# Designing a minibinder for a Knr4/Smi1-like protein

The target is a Knr4/Smi1-like domain-containing protein from Bacillaceae.

Target sequence: MEKEKIIEIINEYNDSIFLTGGVSVEQIGDIENKLNVILPDSYKWFLGQYGEGILLGIEIYGAGAKETNIPSCVKFTEKSREDDNLPKEYVMIEELGELAYCMDTSIFRNNECPIVSWDPINEEVGEEKFDDFYKYLYYRLDEMLD

Starting binder sequence: MSLLELFYEEMNEDEKDLYARYLNLKRVANEARKKVKDEKLLEKIIDSLEEEMDEIKIKIARSLKERRQ

Predicted complex (target, then binder):
């Protein structure tokens, strides 16, 4: 449901969407190894189809097609682990200043992980906001269209 | 940390000028959060800054995309 809606938004609003392009299954495996996590199916779908990008002004971390660049999801997750004590099972997908959205990869329900808020200033976990990455991304994109 | 930082070397001079303005607006927003105590005034300031920041990100994204085609 949300997956198809995300695809529709990306196609319809393509002029306001910048995506680097999908990455290989091998590159996704390399991300999992670097972060020492298992990624949910929805986020692996996003990486494989789109990579990373700026969607209606929303910056979604992921991976670029160029192998010479560290994937943004790796770079910014590792930076937050080091600088802000981000829990090691969290993968950062969007950073907004006083708030970040992360996947909590310590919890798997039907091959999906919940999306939680993270307060990088106070180094505090917020509440579970979304059941999975599809619901998170659709909500964020739809919010920008209102 | 902005995703745009990863594309900085790819940007032309106009895109870099927009990116510099984006970074300045982000800095001003962070300072306002620290200094402005009136919650209603802070909300108004942040909303205005974020609107312009979003517009700048969309402009840069469009420009990068057009050059890749």
């Amino acid at each position: 449901m949300e997956k198809e809606k995300i695809i529709e938004i990306i196609n319809e609003y393509n002029d306001s969407i910048f995506l680097t392009g999908g990455v290989s299954v091998e590159q996704i495996g390399d991300i999992e190894n670097k972060l020492n996590v298992i990624l949910p199916d929805s986020y692996k779908w996003f990486l494989g189809q789109y990579g990373e990008g700026i969607l209606l002004g929303i910056e979604i971390y992921g991976a670029g097609a160029k192998e010479t660049n560290i994937p943004s999801c790796v770079k910014f997750t590792e930076k937050s682990r080091e600088d802000d004590n981000l829990p090691k099972e969290y993968v950062m997908i969007e950073e907004l200043g006083e708030l970040a959205y992360c996947m909590d990869t310590s919890i798997f329900r039907n091959n999906e992980c919940p999306i939680v808020s993270w307060d990088p200033i106070n180094e505090e976990v917020g509440e579970e906001k979304f059941d999975d990455f599809y619901k998170y991304l659709y909500y964020r994109l739809d919010e920008m269209l209102d | 940390m902005s995703l745009l930082e990863l594309f900085y070397e790819e940007m032309n001079e106009d895109e870099k000028d927009l990116y510099a303005r984006y970074l300045n607006l982000k800095r001003v927003a962070n300072e306002a959060r620290k200094k402005v105590k009136d919650e209603k005034l802070l909300e108004k300031i942040i909303d205005s800054l974020e609107e312009e920041m979003d517009e700048i990100k969309i402009k840069i994204a469009r420009s990068l995309k057009e050059r890749r085609q």

All structures and binding changes here are computed predictions, not laboratory measurements.

## Round 1: I58H

Ile58, on the binder's third helix, rests against the target's Ser16 and Leu56. What happens when I58H puts a polar ring there?

Prediction: The edit is predicted to impair binding, so the starting design remains the baseline. His58 only grazes target Ser16, Leu56 and Gly57, and binder Arg62 loses its hydrogen bonds to target Asp15 and Ser16. Histidine probably fits beside the target's leucine less well than a branched hydrocarbon does.

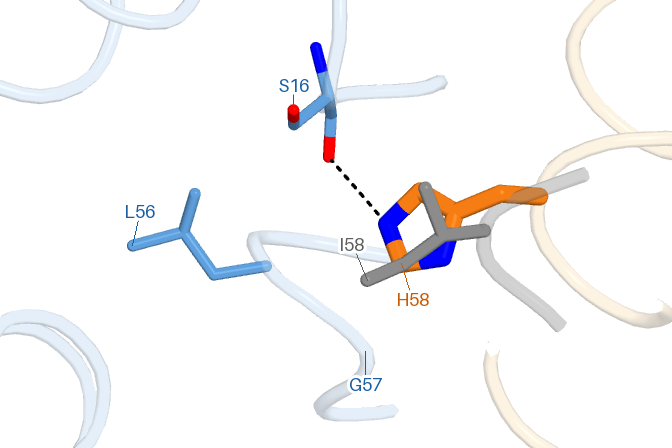
I58H, with the old side chain in gray, the new one in orange, and target Ser16, Leu56 and Gly57 in blue. In every panel, a dashed line is a polar contact in that particular model; some don't hold up in repeat predictions, and the text doesn't count them.

## Round 2: A61W, R62H, R68N

Along the same helix, Ala61 touches target Phe18 and Ile54, Arg62 hydrogen-bonds to target Asp15 and Ser16, and Arg68 lies against Phe18. How do A61W, R62H and R68N fare together?

Prediction: The set is predicted to be deleterious and is dropped. Trp61 keeps alanine's partners, His62 trades the hydrogen bonds for contact with Phe18, and Asn68 has no lasting contact. Binder Leu4 and Phe7 also lose some packing, perhaps because the new rings crowd the patch.

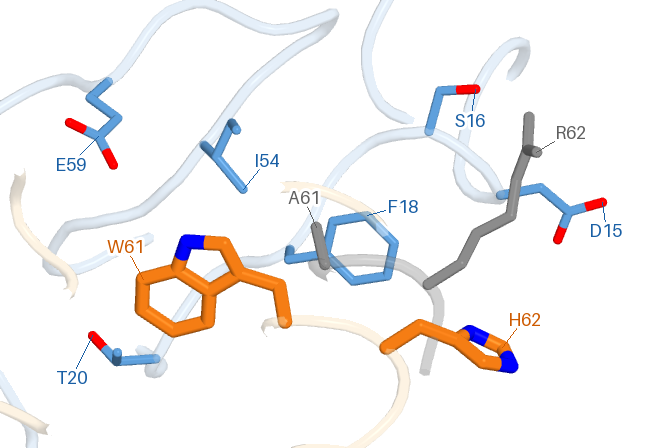
A61W and R62H near target Asp15, Ser16, Phe18 and Ile54.

## Round 3: K57R

Lys57, on binder helix 3, forms a salt bridge with target Glu59 and a hydrogen bond to the backbone of target Gly57. Does K57R change anything?

Prediction: It is predicted to be neutral, and the baseline stands. Arginine makes both interactions, suggesting that either long, positive side chain can serve.

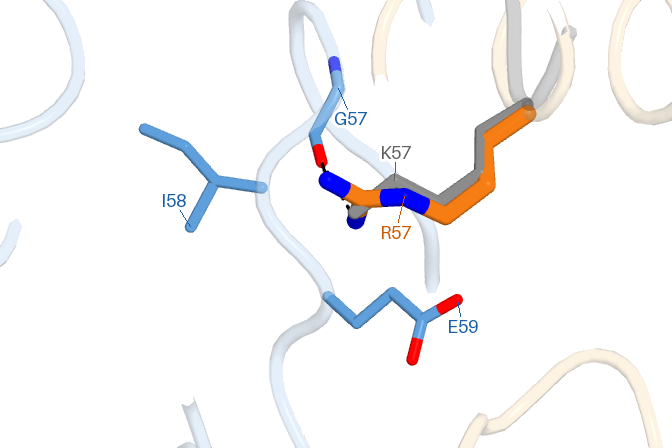
K57R with target Gly57, Ile58 and Glu59.

## Round 4: L3F, F7Y

On binder helix 1, Leu3 sits against target Gly53 and Glu59, and Phe7 against target Phe18 and Thr20. What do the larger side chains of L3F and F7Y do?

Prediction: Binding is predicted to stay about the same, and neither edit is kept. Phe3 adds contacts with target Phe18, Glu52, Ile54 and Tyr61, while Tyr7 exchanges its packing for a hydrogen bond to Glu52. Lost contacts at binder Lys57, Ile58 and Arg62 may offset the gains.

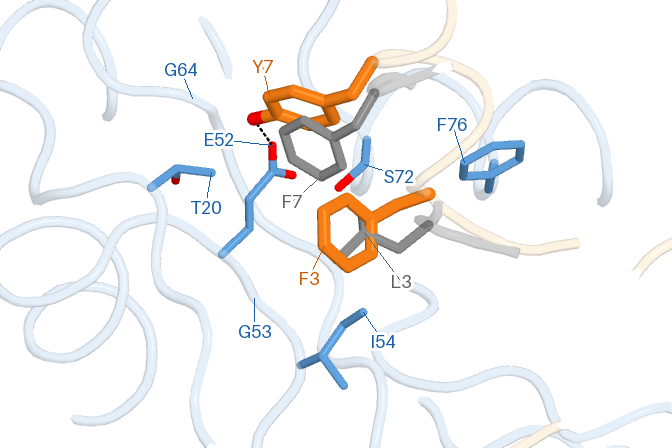
L3F and F7Y beside target Thr20, Glu52, Gly53 and Ile54.

## Round 5: I58N

Return to binder Ile58, next to target Ser16 and Leu56. How does the small amide of I58N suit this spot?

Prediction: The edit is predicted to destabilize the complex, so isoleucine stays. Asn58 merely brushes target Ile54 and Gly57, and binder Ala61 and Arg62 lose contacts, as they do with histidine. Both results suggest that nonpolar packing here seats the surrounding helix.

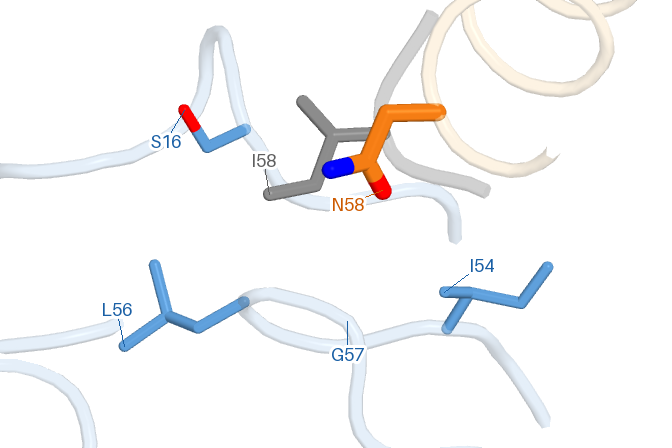
I58N among target Ser16, Ile54, Leu56 and Gly57.

## Round 6: R68Q

Arg68, near the binder's C-terminus, leans on target Phe18. What follows when R68Q shortens it and removes its charge?

Prediction: The edit is predicted to improve binding greatly and enters the baseline. Gln68 keeps the Phe18 contact and hydrogen-bonds to the backbone of target Leu19, while binder Phe7 gains target Ile54. A few helix 3 contacts are lost, but an amide pairing with the target's strand plausibly outweighs them. Asparagine, tried with other edits in round 2, may be too short to reach.

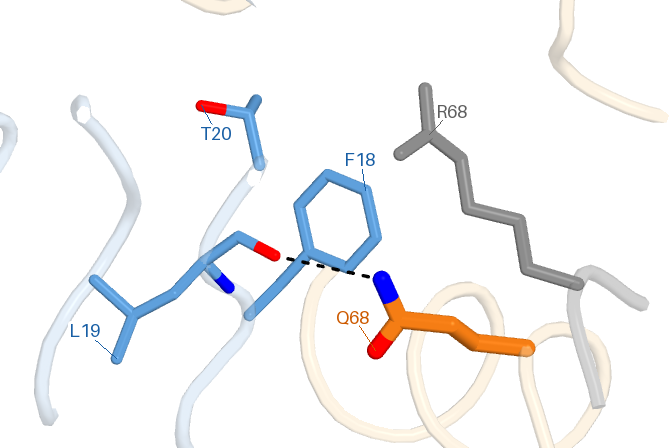
R68Q alongside target Phe18, Leu19 and Thr20.

## Round 7: E50D, K57R, L64M

On binder helix 3, Glu50 has no stable partner, Lys57 pairs with target Glu59, and Leu64 touches target Phe18. What comes of combining E50D, K57R and L64M?

Prediction: Together they are predicted to be beneficial, and all three are carried forward. Asp50 stays off the target, Arg57 touches Glu59 without a salt bridge in this model, and Met64 keeps Phe18. Binder Leu6 gains contact with target Lys75. These small shifts neither explain the gain nor single out an edit.

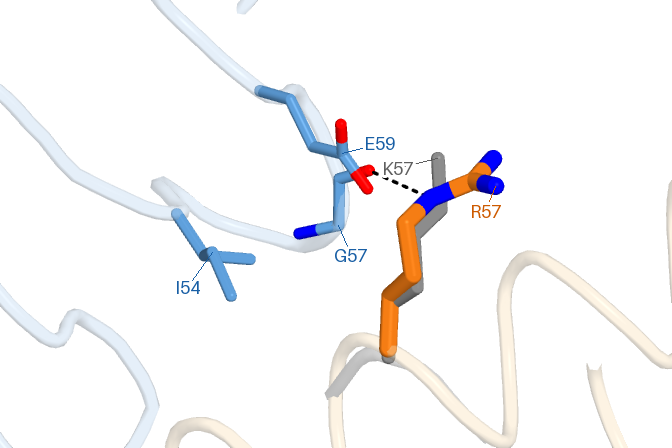
K57R near target Ile54, Gly57 and Glu59.

## Round 8: E10L

Glu10, on binder helix 1, only skims target Lys66. Does it matter if E10L makes it nonpolar?

Prediction: The change is predicted to be deleterious and is discarded. The binder docks differently, with Leu10 making no persistent contact. The acid may help orient the binder toward the lysine, though so faint a contact is thin evidence.

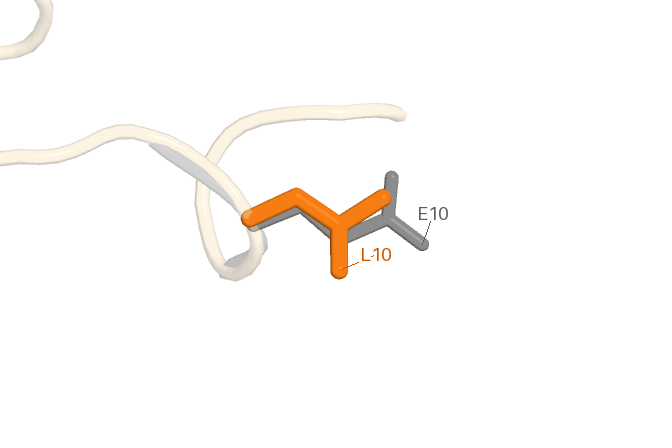
E10L, with the old binder overlaid on the new pose and no target residue near enough to draw.

## Round 9: S2W, A61L, K65H

Binder Ser2, just before helix 1, hydrogen-bonds to target Glu59. On helix 3, Ala61 touches target Ile54 and Lys65 hydrogen-bonds to target Asn14. How does the complex respond to S2W, A61L and K65H?

Prediction: The trio is predicted to destabilize it, leaving the baseline unchanged. The pose shifts, and none of the new residues holds a contact. Lost hydrogen bonds or added bulk could be responsible.

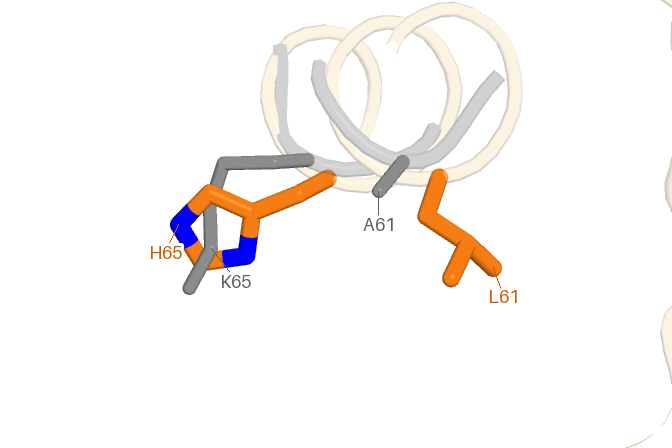
K65H and A61L, with the old binder superimposed on the new pose and no target residue in range.

## Round 10: E9P

Glu9, on binder helix 1, has no regular contact with the target. What does E9P do?

Prediction: Its predicted effect is neutral, and glutamate is retained. Pro9 finds no partner either. Proline usually strains a helix, so this tolerance should not be assumed elsewhere.

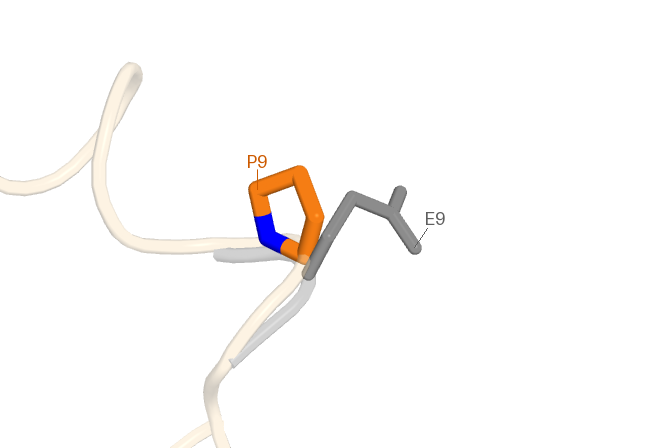
E9P, with no target residue close enough to show.

## Round 11: K65G

Binder Lys65 lies against target Asn14 and hydrogen-bonds to it. What if K65G removes the side chain?

Prediction: Removal is predicted to impair binding, so lysine stays. Gly65 has no lasting contact, and the binder sits differently. The Asn14 interaction may anchor this end, although glycine could also loosen helix 3.

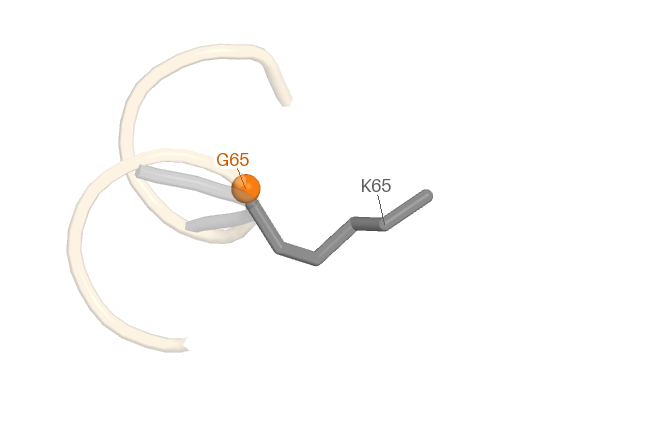
K65G, with the old binder laid over the new pose and no target residue nearby.

## Round 12: L3H, F7A, R33W

Binder Leu3 touches target Gly53 and Glu59, and Phe7 meets target Phe18, Thr20, Glu52 and Ile54. Arg33, on binder helix 2, forms a salt bridge with target Glu98. What should we expect from L3H, F7A and R33W?

Prediction: They are predicted to be strongly deleterious and are set aside. The pose changes, and all three positions lose their contacts. Giving up hydrophobic packing and a charge pair at once probably leaves too little to hold the original arrangement.

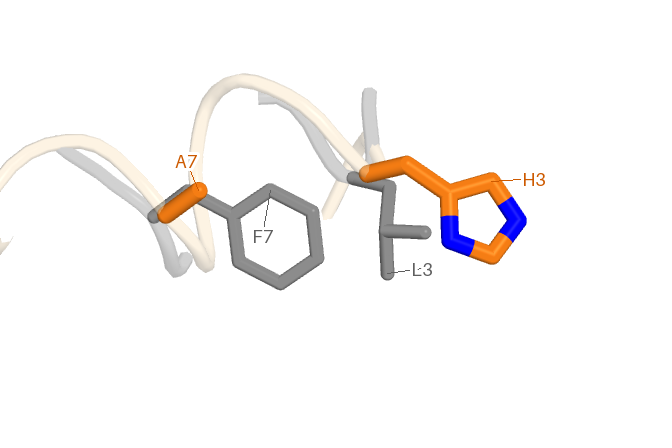
L3H and F7A, with the old binder aligned to the new pose and no target residue within reach.

## Round 13: Y22F, E66K

Tyr22, on binder helix 2, lightly brushes target Glu59, while Glu66 on helix 3 has no steady partner. Do Y22F and E66K make a difference?

Prediction: The pair is predicted to stabilize the complex and joins the baseline. Phe22 still only brushes Glu59, Lys66 remains unpaired, and binder Arg57 loses its hydrogen bond to target Gly57, so the contacts do not explain the gain. Extra positive charge might suit this acidic target, but neither edit is tested alone.

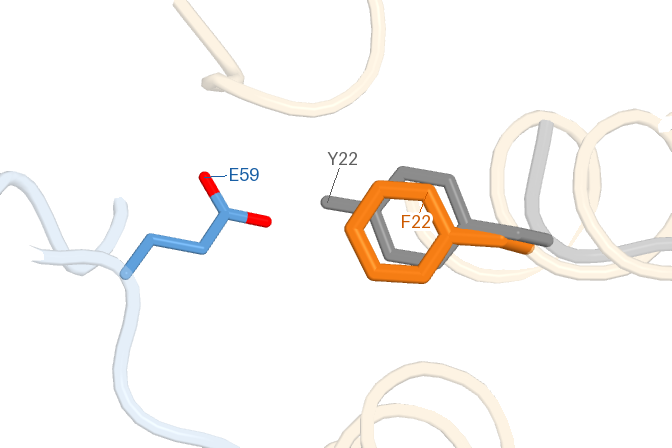
Y22F beside target Glu59.

## Round 14: L4Y, F7W, M64Y

Binder Leu4 touches target Ile54, Met64 touches target Phe18, and Phe7 touches both, plus target Thr20. How does this patch receive the rings of L4Y, F7W and M64Y?

Prediction: They are predicted to impair binding severely, and the baseline holds. Each new residue keeps the old partners, and Trp7 adds target Glu52. Despite some gains elsewhere, binder Arg62, Lys65 and Gln68 lose packing, so the combined bulk may displace the end of helix 3.

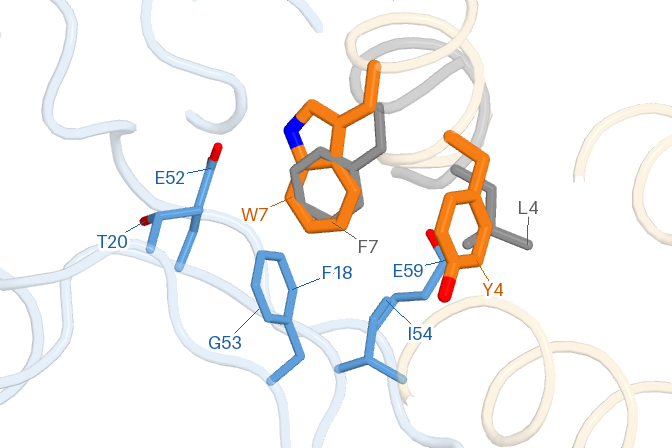
F7W and L4Y with target Phe18, Thr20, Glu52 and Ile54.

## Round 15: L3H, R33Y

Binder Leu3 now nestles against target Gly53, Glu59 and Tyr61, and Arg33 still pairs with target Glu98. Where do L3H and R33Y lead?

Prediction: A large destabilization is predicted, so neither is adopted. His3 keeps leucine's partners and hydrogen-bonds to target Glu52, while Tyr33 touches Glu98 without a salt bridge. Burying a polar ring, losing the charge pair, or both may cost more than the new bond returns.

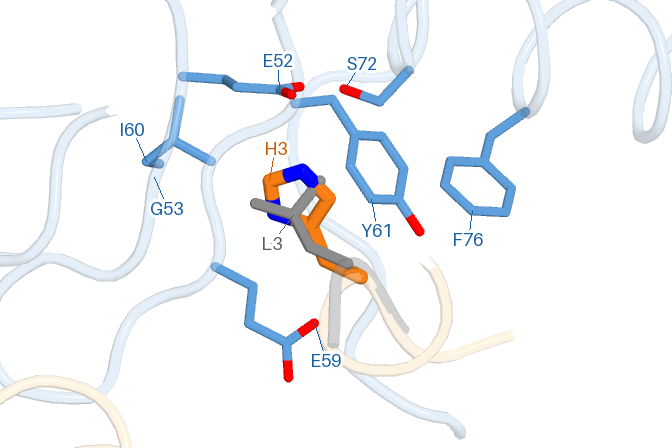
L3H among target Glu52, Gly53, Glu59 and Tyr61.

## Round 16: S2K, L3H

Binder Ser2 and the backbone of Leu3 both hydrogen-bond to target Glu59. With Arg33 left in place, what do S2K and L3H do?

Prediction: The pair is predicted to be highly deleterious and is not kept. The binder adopts another pose in which neither residue holds the target. Every variant containing His3 fares far worse, which casts suspicion on it, although it never appears alone.

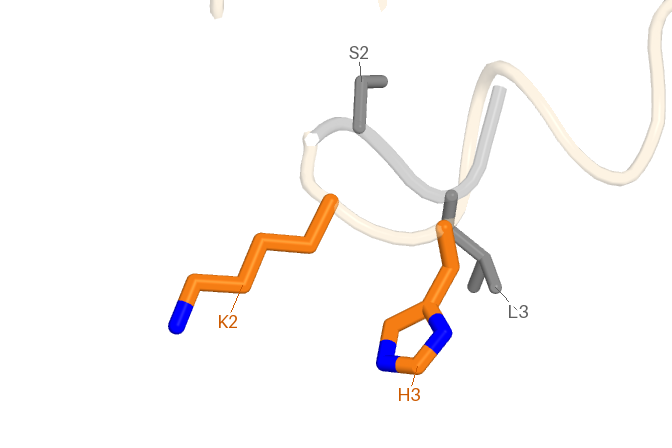
L3H and S2K, with the old binder placed on the new pose and no target residue close by.

## What this target wants

The best design is the baseline from round 13, carrying Y22F, E50D, K57R, L64M, E66K and R68Q. It is predicted to bind far better than the start, with a confidently modelled interface.

Final binder sequence: MSLLELFYEEMNEDEKDLYARFLNLKRVANEARKKVKDEKLLEKIIDSLDEEMDEIRIKIARSMKKRQQ

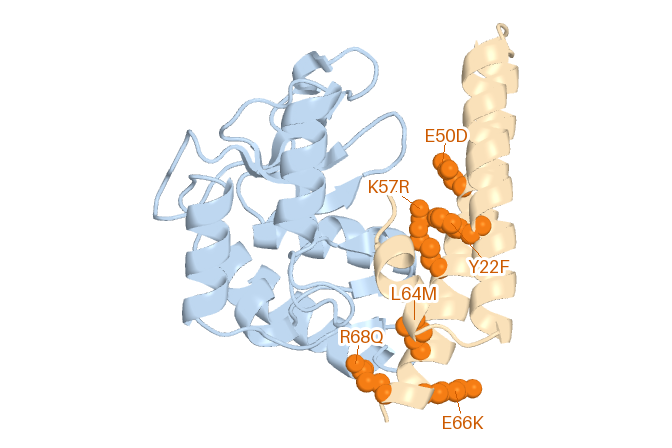
The final complex, with the target in pale blue, the binder in pale orange, and side chains that differ from the start as orange spheres.

The predictions favor moderately sized nonpolar side chains around target Phe18, Ile54 and Leu56, supplied by binder Leu4, Phe7, Ile58, Ala61 and Met64. Nearby, binder Leu3 covers target Gly53 and Tyr61, while binder Met1 and Leu6, both unedited, lie against target Phe76.

Around this core, they favor well-placed polar partners: binder Ser2 and a positive residue at 57 for target Glu59, Arg33 for target Glu98, Arg62 for target Ser16, and Lys65 for target Asn14. The clearest single gain is glutamine at binder position 68, which reaches the backbone of target Leu19.

On the binder, the predictions disfavor histidine or asparagine at 58, glycine at 65 and leucine at 10. They also disfavor combinations that put histidine at 3 or larger rings at 4, 7 and 64 together, even when those bring new contacts.